Interviewer: What surface does this nanobody cover?

Designer: A mostly helical face of the transcriptional activator FlhC from an unclassified Acidovorax, where hydrophobic side chains lie beside positively charged ones, with a stretch of strand nearby. Every structure and binding effect discussed here is computed rather than measured.

Interviewer: The target sequence is: MQLAKLEQLQYARELIQAKLRLSIVAALTDLTLEPLRKMWKEIHGERSPNGKLPESALSYVKTVQMVRNLSAIVLLHQRLHKTKEIQPRTLLQTWHAHNALLGQVDPSNVLDINAAYYALRDVRSNLLTVMQCNNCRISYIYDRELSLTSHCPYCKGE

The starting nanobody is: QVQLVESGGGLVQSGDSLRLSCTASGRSVKNDVMGWYRQAPGKRRELVADILLESLIVYADSVKGRFTISRDNTKDTVYLQMNSLKPEDTAVYYCNAFSLLVLPEYWGKGTQVTVSS

Co-folded model of the target and the binder:
Amino acid sequence: MQLAKLEQLQYARELIQAKLRLSIVAALTDLTLEPLRKMWKEIHGERSPNGKLPESALSYVKTVQMVRNLSAIVLLHQRLHKTKEIQPRTLLQTWHAHNALLGQVDPSNVLDINAAYYALRDVRSNLLTVMQCNNCRISYIYDRELSLTSHCPYCKGE
Amino acid sequence: QVQLVESGGGLVQSGDSLRLSCTASGRSVKNDVMGWYRQAPGKRRELVADILLESLIVYADSVKGRFTISRDNTKDTVYLQMNSLKPEDTAVYYCNAFSLLVLPEYWGKGTQVTVSS
């Protein structure tokens, strides 16, 4: 077994422990779905969820607090890893750090890893933009069609 | 409303060690990403090391194994232990505080490190 494949299997385990969707785990680790399904059942004691699932950051945005949390994950990923590219390590480190830091302030800031992934992916793909507030200078995620991002989620200055 | 004051820079010989300190005032920085950056003459500022709460640490490849970042949140202080210094480490070293909760990113005024061959 190549050491690189063993490393990707270890990442797959961590991502599955965090309940990242298996199609995303497969894409990030370059593993096929069959071993991942077996691993999911081994870890969680049940089959992975199926059915219609959210597939965009916007599907998670129901509150201004969620805009702040998704903005925080995007900014933290760029700060810690200096890249928009998403790898198992960068996602896991950023997500763990976000939840440890902001979840310590308020448990409702604890973020679903799938929401974190989609925010990072959608910014990388330019489906979401990052704007800087003219009043408080904090950067946040923005979509022209999403009213929850029409004002700065931190200072309400717009 | 954070002031960052660096200390510990100086002139040293190749192979020597230095320890930089950066003390924050104005508010606690315990929940900030704290970092050390450096800028040599004619070059852009580059990351040396970042440290987040709970010891998530990132190093530039050029300093891995030689430099160690640490922090003491009871003193709002971040440190950079620089071992096996090389002439290419010569730069002004800046302390940085990055917060997700408050604006903006804060920079110290820098401390000069000069490594002679």

Numbering is sequential along each chain, with no antibody scheme. The first trial changes asparagine 96 to glycine and phenylalanine 98 to tyrosine in the binder's CDR3 loop. What do the originals touch, and what happens?

Designer: Asn96 hydrogen-bonds to target Arg79, and Phe98 rests against the same arginine. The pair is predicted to weaken binding, so the starting design remains the baseline, our best so far. No reliable pose emerges, and the effects of the replacements can't be separated.

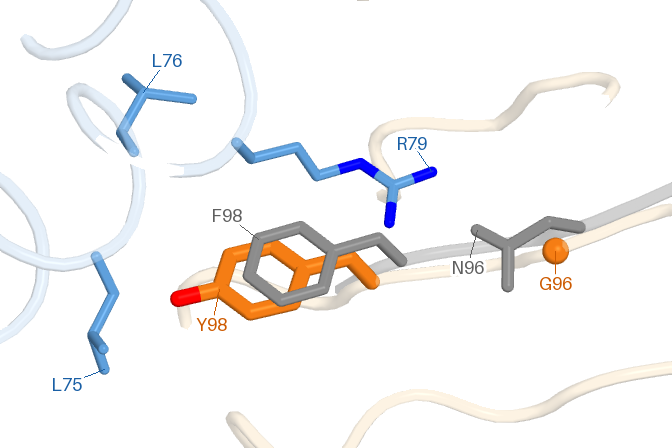
Asparagine 96 to glycine and phenylalanine 98 to tyrosine, with old side chains gray, new ones orange, and target Leu75, Leu76 and Arg79 blue. Each close-up shows one of several predicted models, with close polar atoms joined by dashes; the description keeps to bonds found in a majority of the models.

Interviewer: What about glycine 35 to glutamate, in CDR1?

Designer: Gly35 only grazes target Arg79. Predicted binding is about the same, and the baseline stays. Glu35 forms salt bridges with target Arg79 and Lys82, but binder Asp50 loses its bridge to Arg79 and binder Leu103 leaves target Ile138. The gains and losses may cancel.

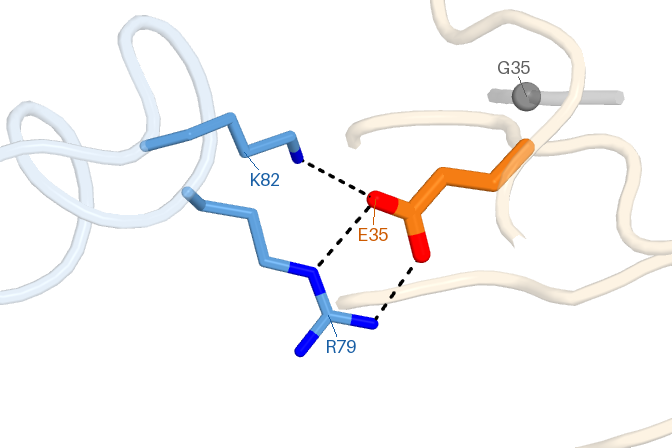
Glycine 35 to glutamate, beside target Arg79 and Lys82.

Interviewer: In CDR3, Glu105 has a salt bridge with target Arg79. How does glutamate 105 to glutamine fare?

Designer: It ranks level with the baseline and isn't kept. Gln105 hardly meets the arginine, which suggests that this particular bridge adds little in the starting design.

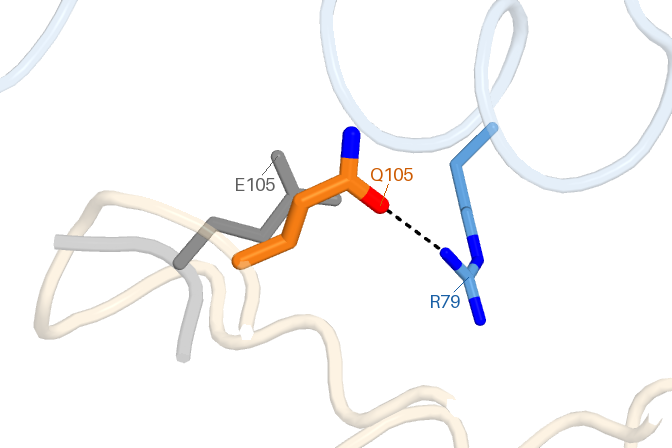
Glutamate 105 to glutamine, beside target Arg79.

Interviewer: And glycine 35 to arginine, at that same spot on the fringe of target Arg79?

Designer: Predicted binding is far weaker, with no dependable pose. Since glutamate is tolerated here, I suspect that arginine's positive charge, and perhaps its length, sits badly near target Arg79 and Lys82.

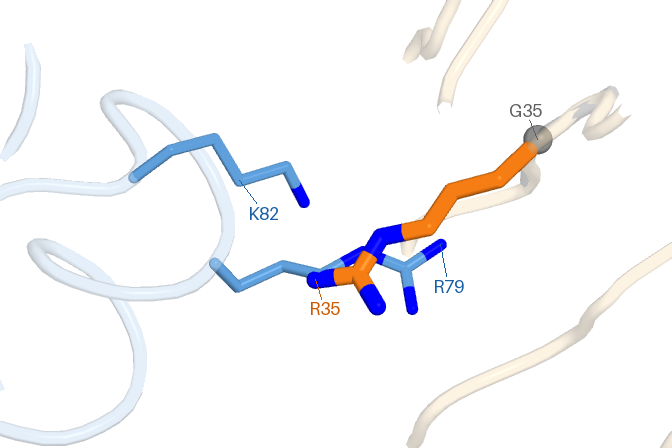
Glycine 35 to arginine, laid onto the baseline's pose near target Arg79 and Lys82.

Interviewer: Next come lysine 30 to serine and asparagine 31 to phenylalanine, both in CDR1.

Designer: Lys30 has no lasting contact with the target, while Asn31 lies against target Leu101. The variant comes out far behind in the prediction. It can't be placed reliably, so the contacts offer no explanation.

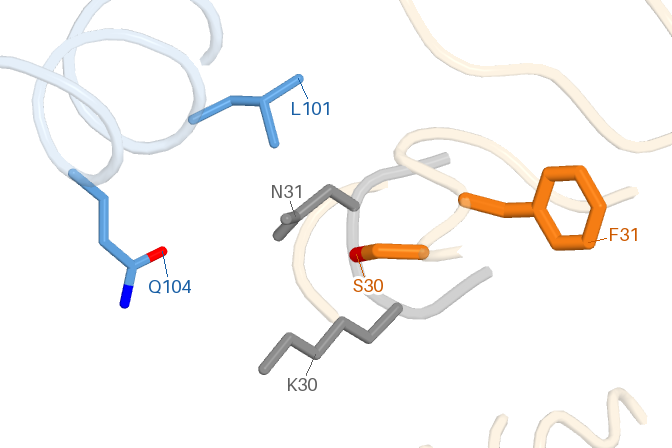
Lysine 30 to serine and asparagine 31 to phenylalanine, laid onto the baseline's pose near target Leu101 and Gln104.

Interviewer: What if CDR3 takes asparagine 96 to histidine, phenylalanine 98 to tyrosine and leucine 100 to isoleucine together?

Designer: Asn96 and Phe98 engage target Arg79, and Leu100 sits against target Leu76 and Leu101. This combination ranks far lower, so the starting design still stands. The pose is uncertain. Reshaping several interface side chains may spoil the loop's fit, but no single replacement can be blamed.

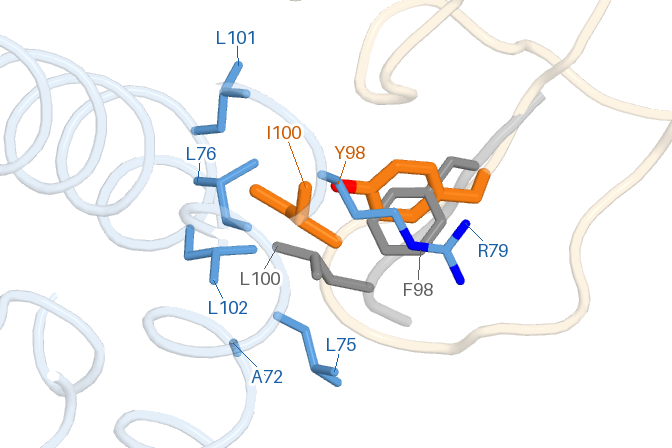
Leucine 100 to isoleucine and phenylalanine 98 to tyrosine, with target residues including Leu75, Leu76, Arg79 and Leu101.

Interviewer: In CDR2, Leu56 touches target Leu80 and Gln93. What does leucine 56 to phenylalanine do?

Designer: It is predicted to strengthen binding, and the variant becomes the baseline. Phe56 settles against target Ala97. Alanine's small side chain plausibly leaves room on the helix for a broad, flat ring.

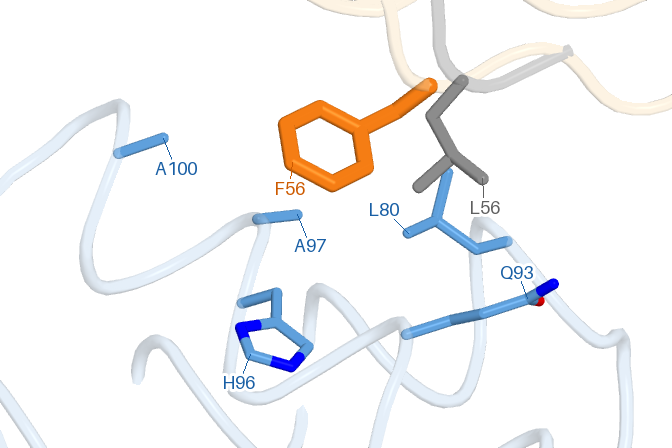
Leucine 56 to phenylalanine, with target residues including Leu80, Gln93 and Ala97.

Interviewer: How about asparagine 96 to arginine, where the binder hydrogen-bonds to target Arg79?

Designer: Predicted binding is much weaker, and Asn96 stays. There is no trustworthy pose, but a long, positive side chain so close to target Arg79 would probably bring repulsion and crowding.

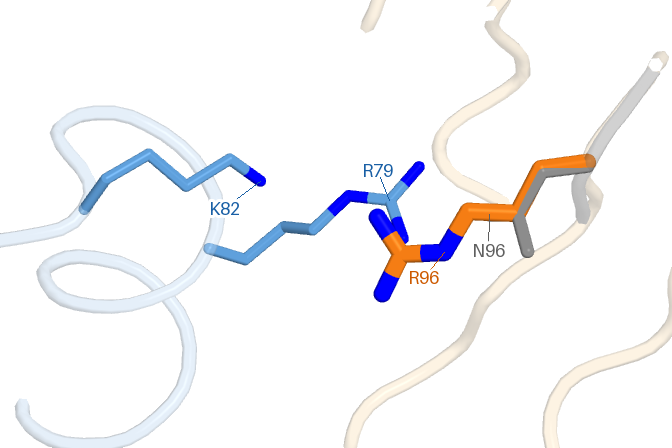
Asparagine 96 to arginine, laid onto the baseline's pose near target Arg79 and Lys82.

Interviewer: Pro104 in CDR3 makes no consistent contact with the target. What comes of proline 104 to arginine?

Designer: It comes out far ahead in the prediction and is carried forward. Arg104 lies along target Ile138. Elsewhere, binder Tyr37 gains contact with target Arg79, binder Leu52 with target Leu101, and binder Phe98 with target Leu75. Arginine's long hydrocarbon stem can cover an isoleucine, and removing proline's rigid ring may also let the loop settle.

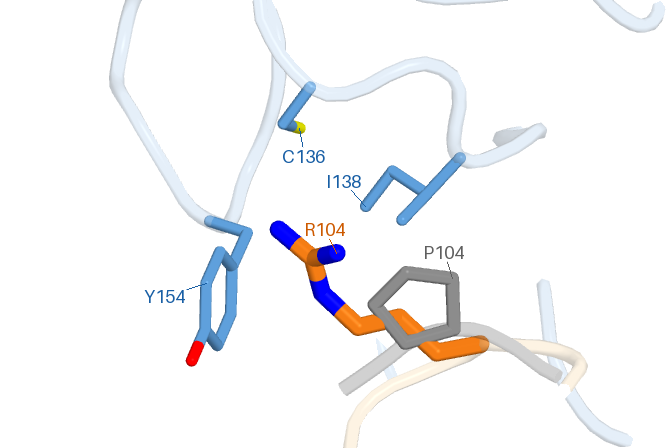
Proline 104 to arginine, with the old binder laid onto the new pose near target Cys136, Ile138 and Tyr154.

Interviewer: And glutamate 105 to aspartate, which shortens an acid paired with target Arg79?

Designer: That ranks lower and is set aside. Asp105 keeps the salt bridge, but binder Tyr37, Leu47 and Leu100 lose their packing with target Arg79, Lys82 and Ala72, respectively. Glutamine, which matches glutamate in length, is tolerated in the starting design, so reach may matter more than charge here.

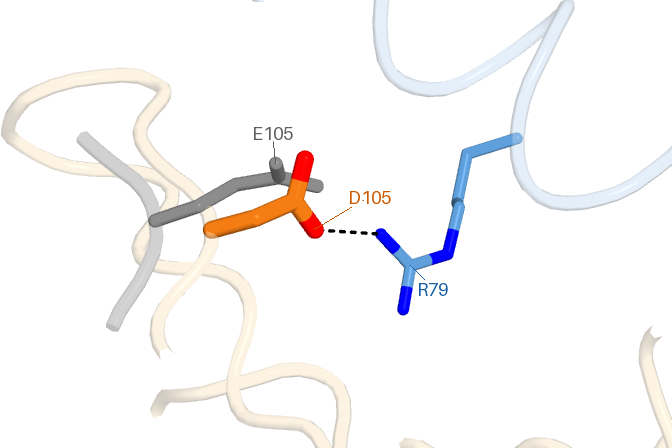
Glutamate 105 to aspartate, beside target Arg79.

Interviewer: The next trial combines phenylalanine 56 to leucine, asparagine 96 to aspartate and glutamate 105 to aspartate.

Designer: In this baseline, Phe56 touches target Gln93 and Ala97, while Asn96 hydrogen-bonds to target Arg79 and Glu105 pairs with its charge. Predicted binding is stronger, and all three replacements are kept.

Leu56 returns to target Leu80 and Gln93, and Asp96 and Asp105 form salt bridges with Arg79. Binder Val58 meets target Lys82, and binder Leu103 makes a backbone-to-backbone hydrogen bond with target Ser139, though binder Tyr37, Leu47 and Leu53 lose some packing. The new charge at 96 is a tempting explanation, but this trial doesn't isolate it.

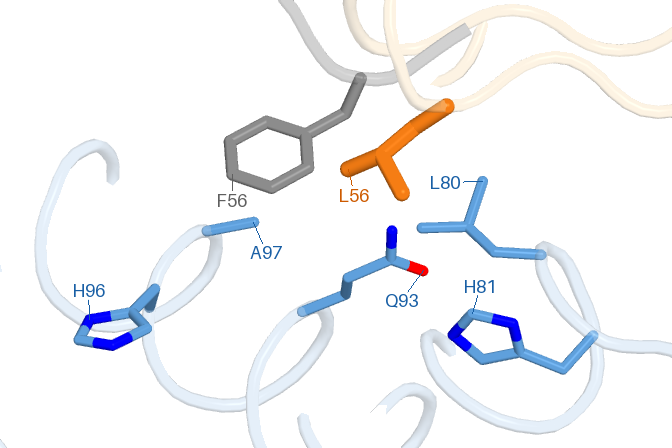
Phenylalanine 56 to leucine, with target residues including Leu80, Gln93 and Ala97.

Interviewer: Binder Arg104 rests on target Ile138. What happens with arginine 104 to glycine?

Designer: The replacement is predicted to weaken binding, so arginine stays. Gly104 scarcely reaches Ile138, the backbone bond to target Ser139 disappears, and binder Leu52 leaves target Leu76. This suggests that the arginine side chain contributes something beyond the removal of proline.

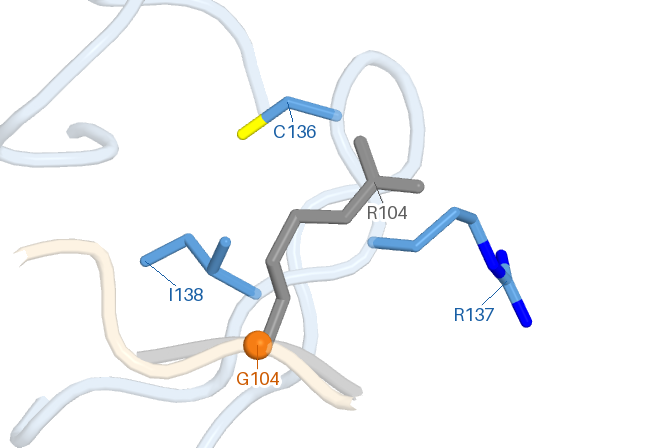
Arginine 104 to glycine, near target Cys136, Arg137 and Ile138.

Interviewer: What of asparagine 31 to leucine, where CDR1 meets target Leu101?

Designer: The ranking is essentially unchanged, and Asn31 remains. Leu31 touches the same target leucine, and binder Leu53 now does too. Extra hydrophobic contact here apparently brings little.

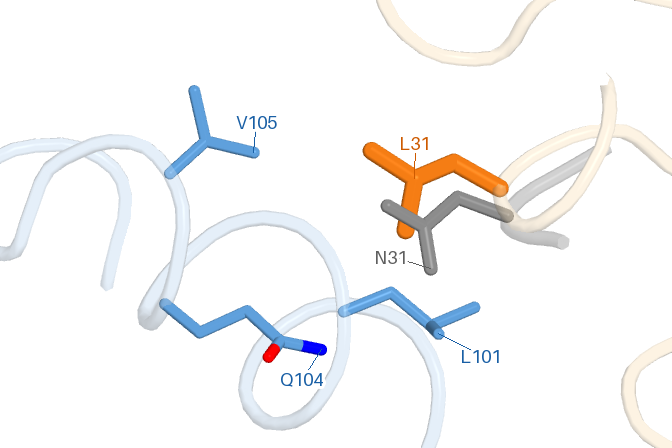
Asparagine 31 to leucine, near target Leu101, Gln104 and Val105.

Interviewer: In the baseline, CDR2's Leu53 has no stable partner on the target. How does leucine 53 to threonine do?

Designer: It comes out about even in the prediction and isn't adopted. Thr53 also lacks a steady partner, which may explain the tolerance, although Leu47 in the binder's framework regains contact with target Lys82.

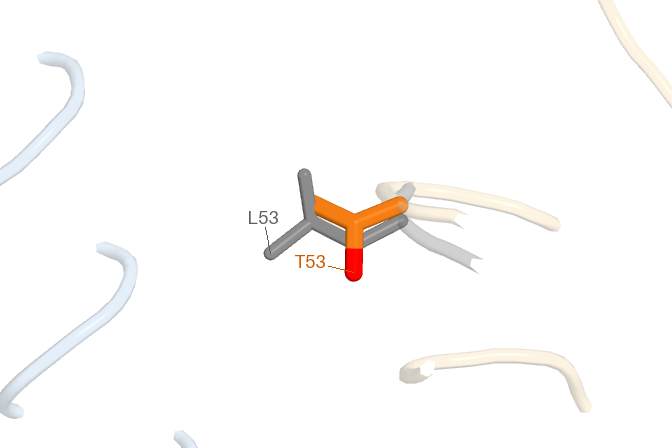
Leucine 53 to threonine, with no target residue close enough to be drawn.

Interviewer: Now take valine 33 to aspartate, valine 58 to tyrosine and phenylalanine 98 to aspartate, one in each CDR.

Designer: Val33 contacts target Arg79, Val58 contacts target Leu80 and Lys82, and Phe98 covers target Leu75 and Arg79. Together they are predicted to weaken binding greatly, and the baseline holds. No convincing pose results. Acids in place of hydrophobic packing may be costly even beside an arginine, though the bulkier Tyr58 could also be responsible.

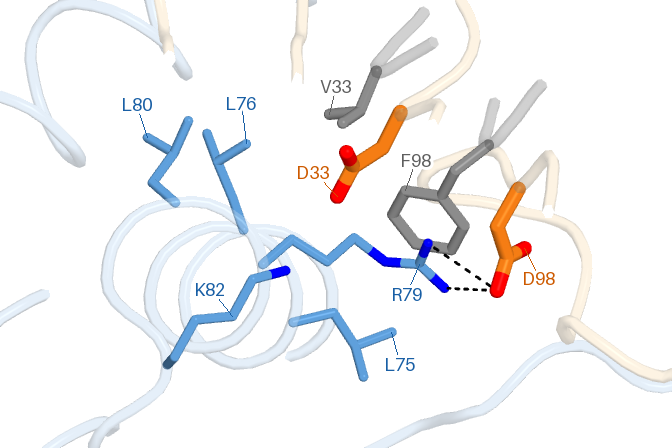
Phenylalanine 98 to aspartate and valine 33 to aspartate, near target Leu75, Leu76, Arg79, Leu80 and Lys82.

Interviewer: What about valine 29 to phenylalanine, leucine 53 to glutamine and aspartate 105 to glutamate?

Designer: Val29, in CDR1, and Leu53 have no regular target contacts, while Asp105 bridges to target Arg79. The set comes out behind in the prediction and is dropped. Phe29 and Gln53 find no steady partners, and Glu105 keeps the bridge. Binder Leu47 gains target Lys82, but binder Tyr37 loses a hydrogen bond to Arg79 and binder Leu52 leaves target Leu76. Those losses may matter, but can't be traced to one replacement.

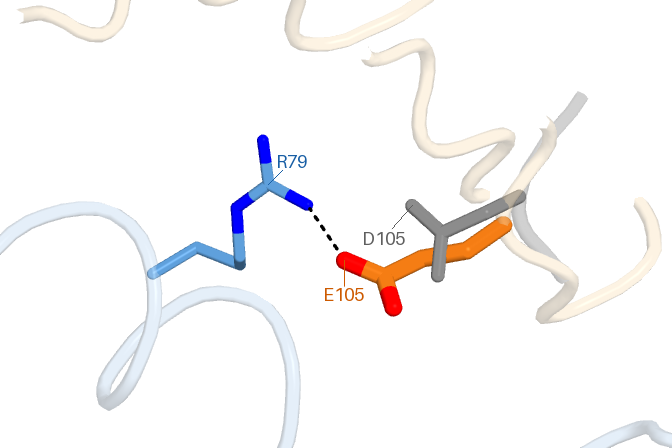
Aspartate 105 to glutamate, beside target Arg79.

Interviewer: Binder Asp96 also bridges to target Arg79. What does aspartate 96 to glutamine do?

Designer: Predicted binding is weaker, so aspartate stays. Gln96 only brushes Arg79, and binder Tyr37 loses its hydrogen bond to that residue. This single replacement supports the inference that position 96 suits a short side chain able to bond with the arginine, as aspartate and asparagine do.

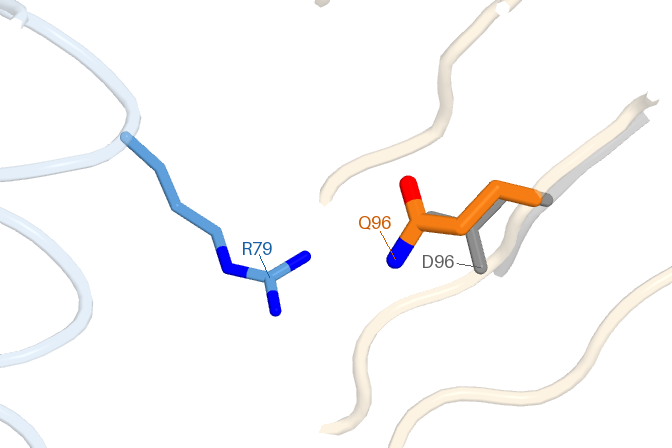
Aspartate 96 to glutamine, beside target Arg79.

Interviewer: And leucine 53 to threonine together with leucine 100 to alanine?

Designer: Leu53 has no settled contact, and Leu100 now lies against target Leu76 and Leu102. The pair ranks higher and becomes the baseline. Thr53 remains unengaged, and Ala100 keeps only Leu76. Binder Leu47 gains target Lys82 and binder Leu103 gains target Ile138, while binder Leu52 loses Leu76. Because Thr53 alone makes little difference, Ala100 is the likely contributor, perhaps by letting CDR3 sit more snugly.

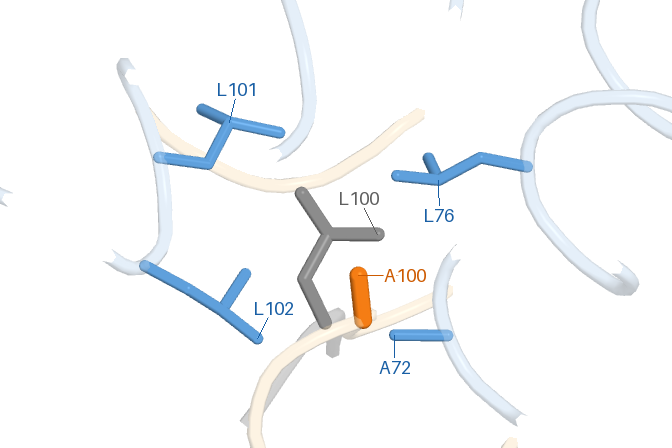
Leucine 100 to alanine, near target Ala72, Leu76, Leu101 and Leu102.

Interviewer: Which design is best overall?

Designer: That one, which differs from the start by Thr53, Asp96, Ala100, Arg104 and Asp105. Its predicted binding is far stronger than the starting design's, and its interface is modelled with confidence. Its sequence is: QVQLVESGGGLVQSGDSLRLSCTASGRSVKNDVMGWYRQAPGKRRELVADILTESLIVYADSVKGRFTISRDNTKDTVYLQMNSLKPEDTAVYYCDAFSALVLRDYWGKGTQVTVSS

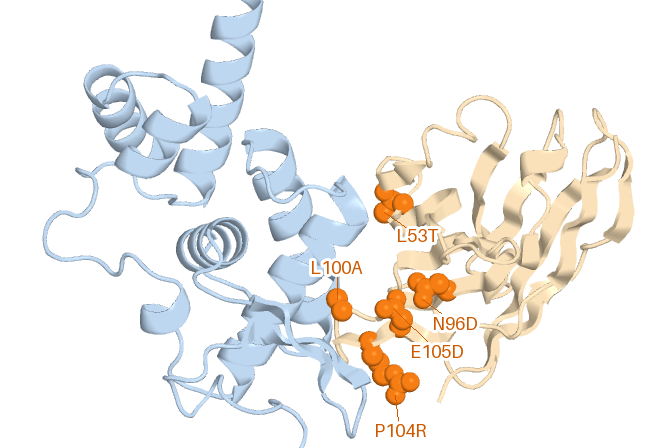
The whole final complex, with the target pale blue, the binder pale orange and side chains that differ from the start as orange spheres.

Interviewer: So what does this target want from a binder?

Designer: The predictions favor well-placed acids surrounded by hydrophobic packing. Binder Asp96 and Asp105 pair with target Arg79, with clearer evidence for Asp96, and binder Asp50 pairs with target Lys82. Around them, binder Phe98 covers target Leu75 and Arg79, while binder Leu52, Leu56 and Val58 gather on target Leu80.

Further along CDR3, they favor a small side chain at 100 and a long one, arginine, at 104, which lies against target Arg137 and Ile138 and hydrogen-bonds to the backbone of target Cys136. Binder Leu103, never varied, nestles between helix and strand and bonds to the backbone of target Ser139.

They disfavor arginine at binder positions 35 and 96, near the target's positive patch, as well as glutamine at 96 and glycine at 104. Every variant that replaces Phe98 also ranks lower, though always alongside other replacements, so keeping that ring is the cautious choice.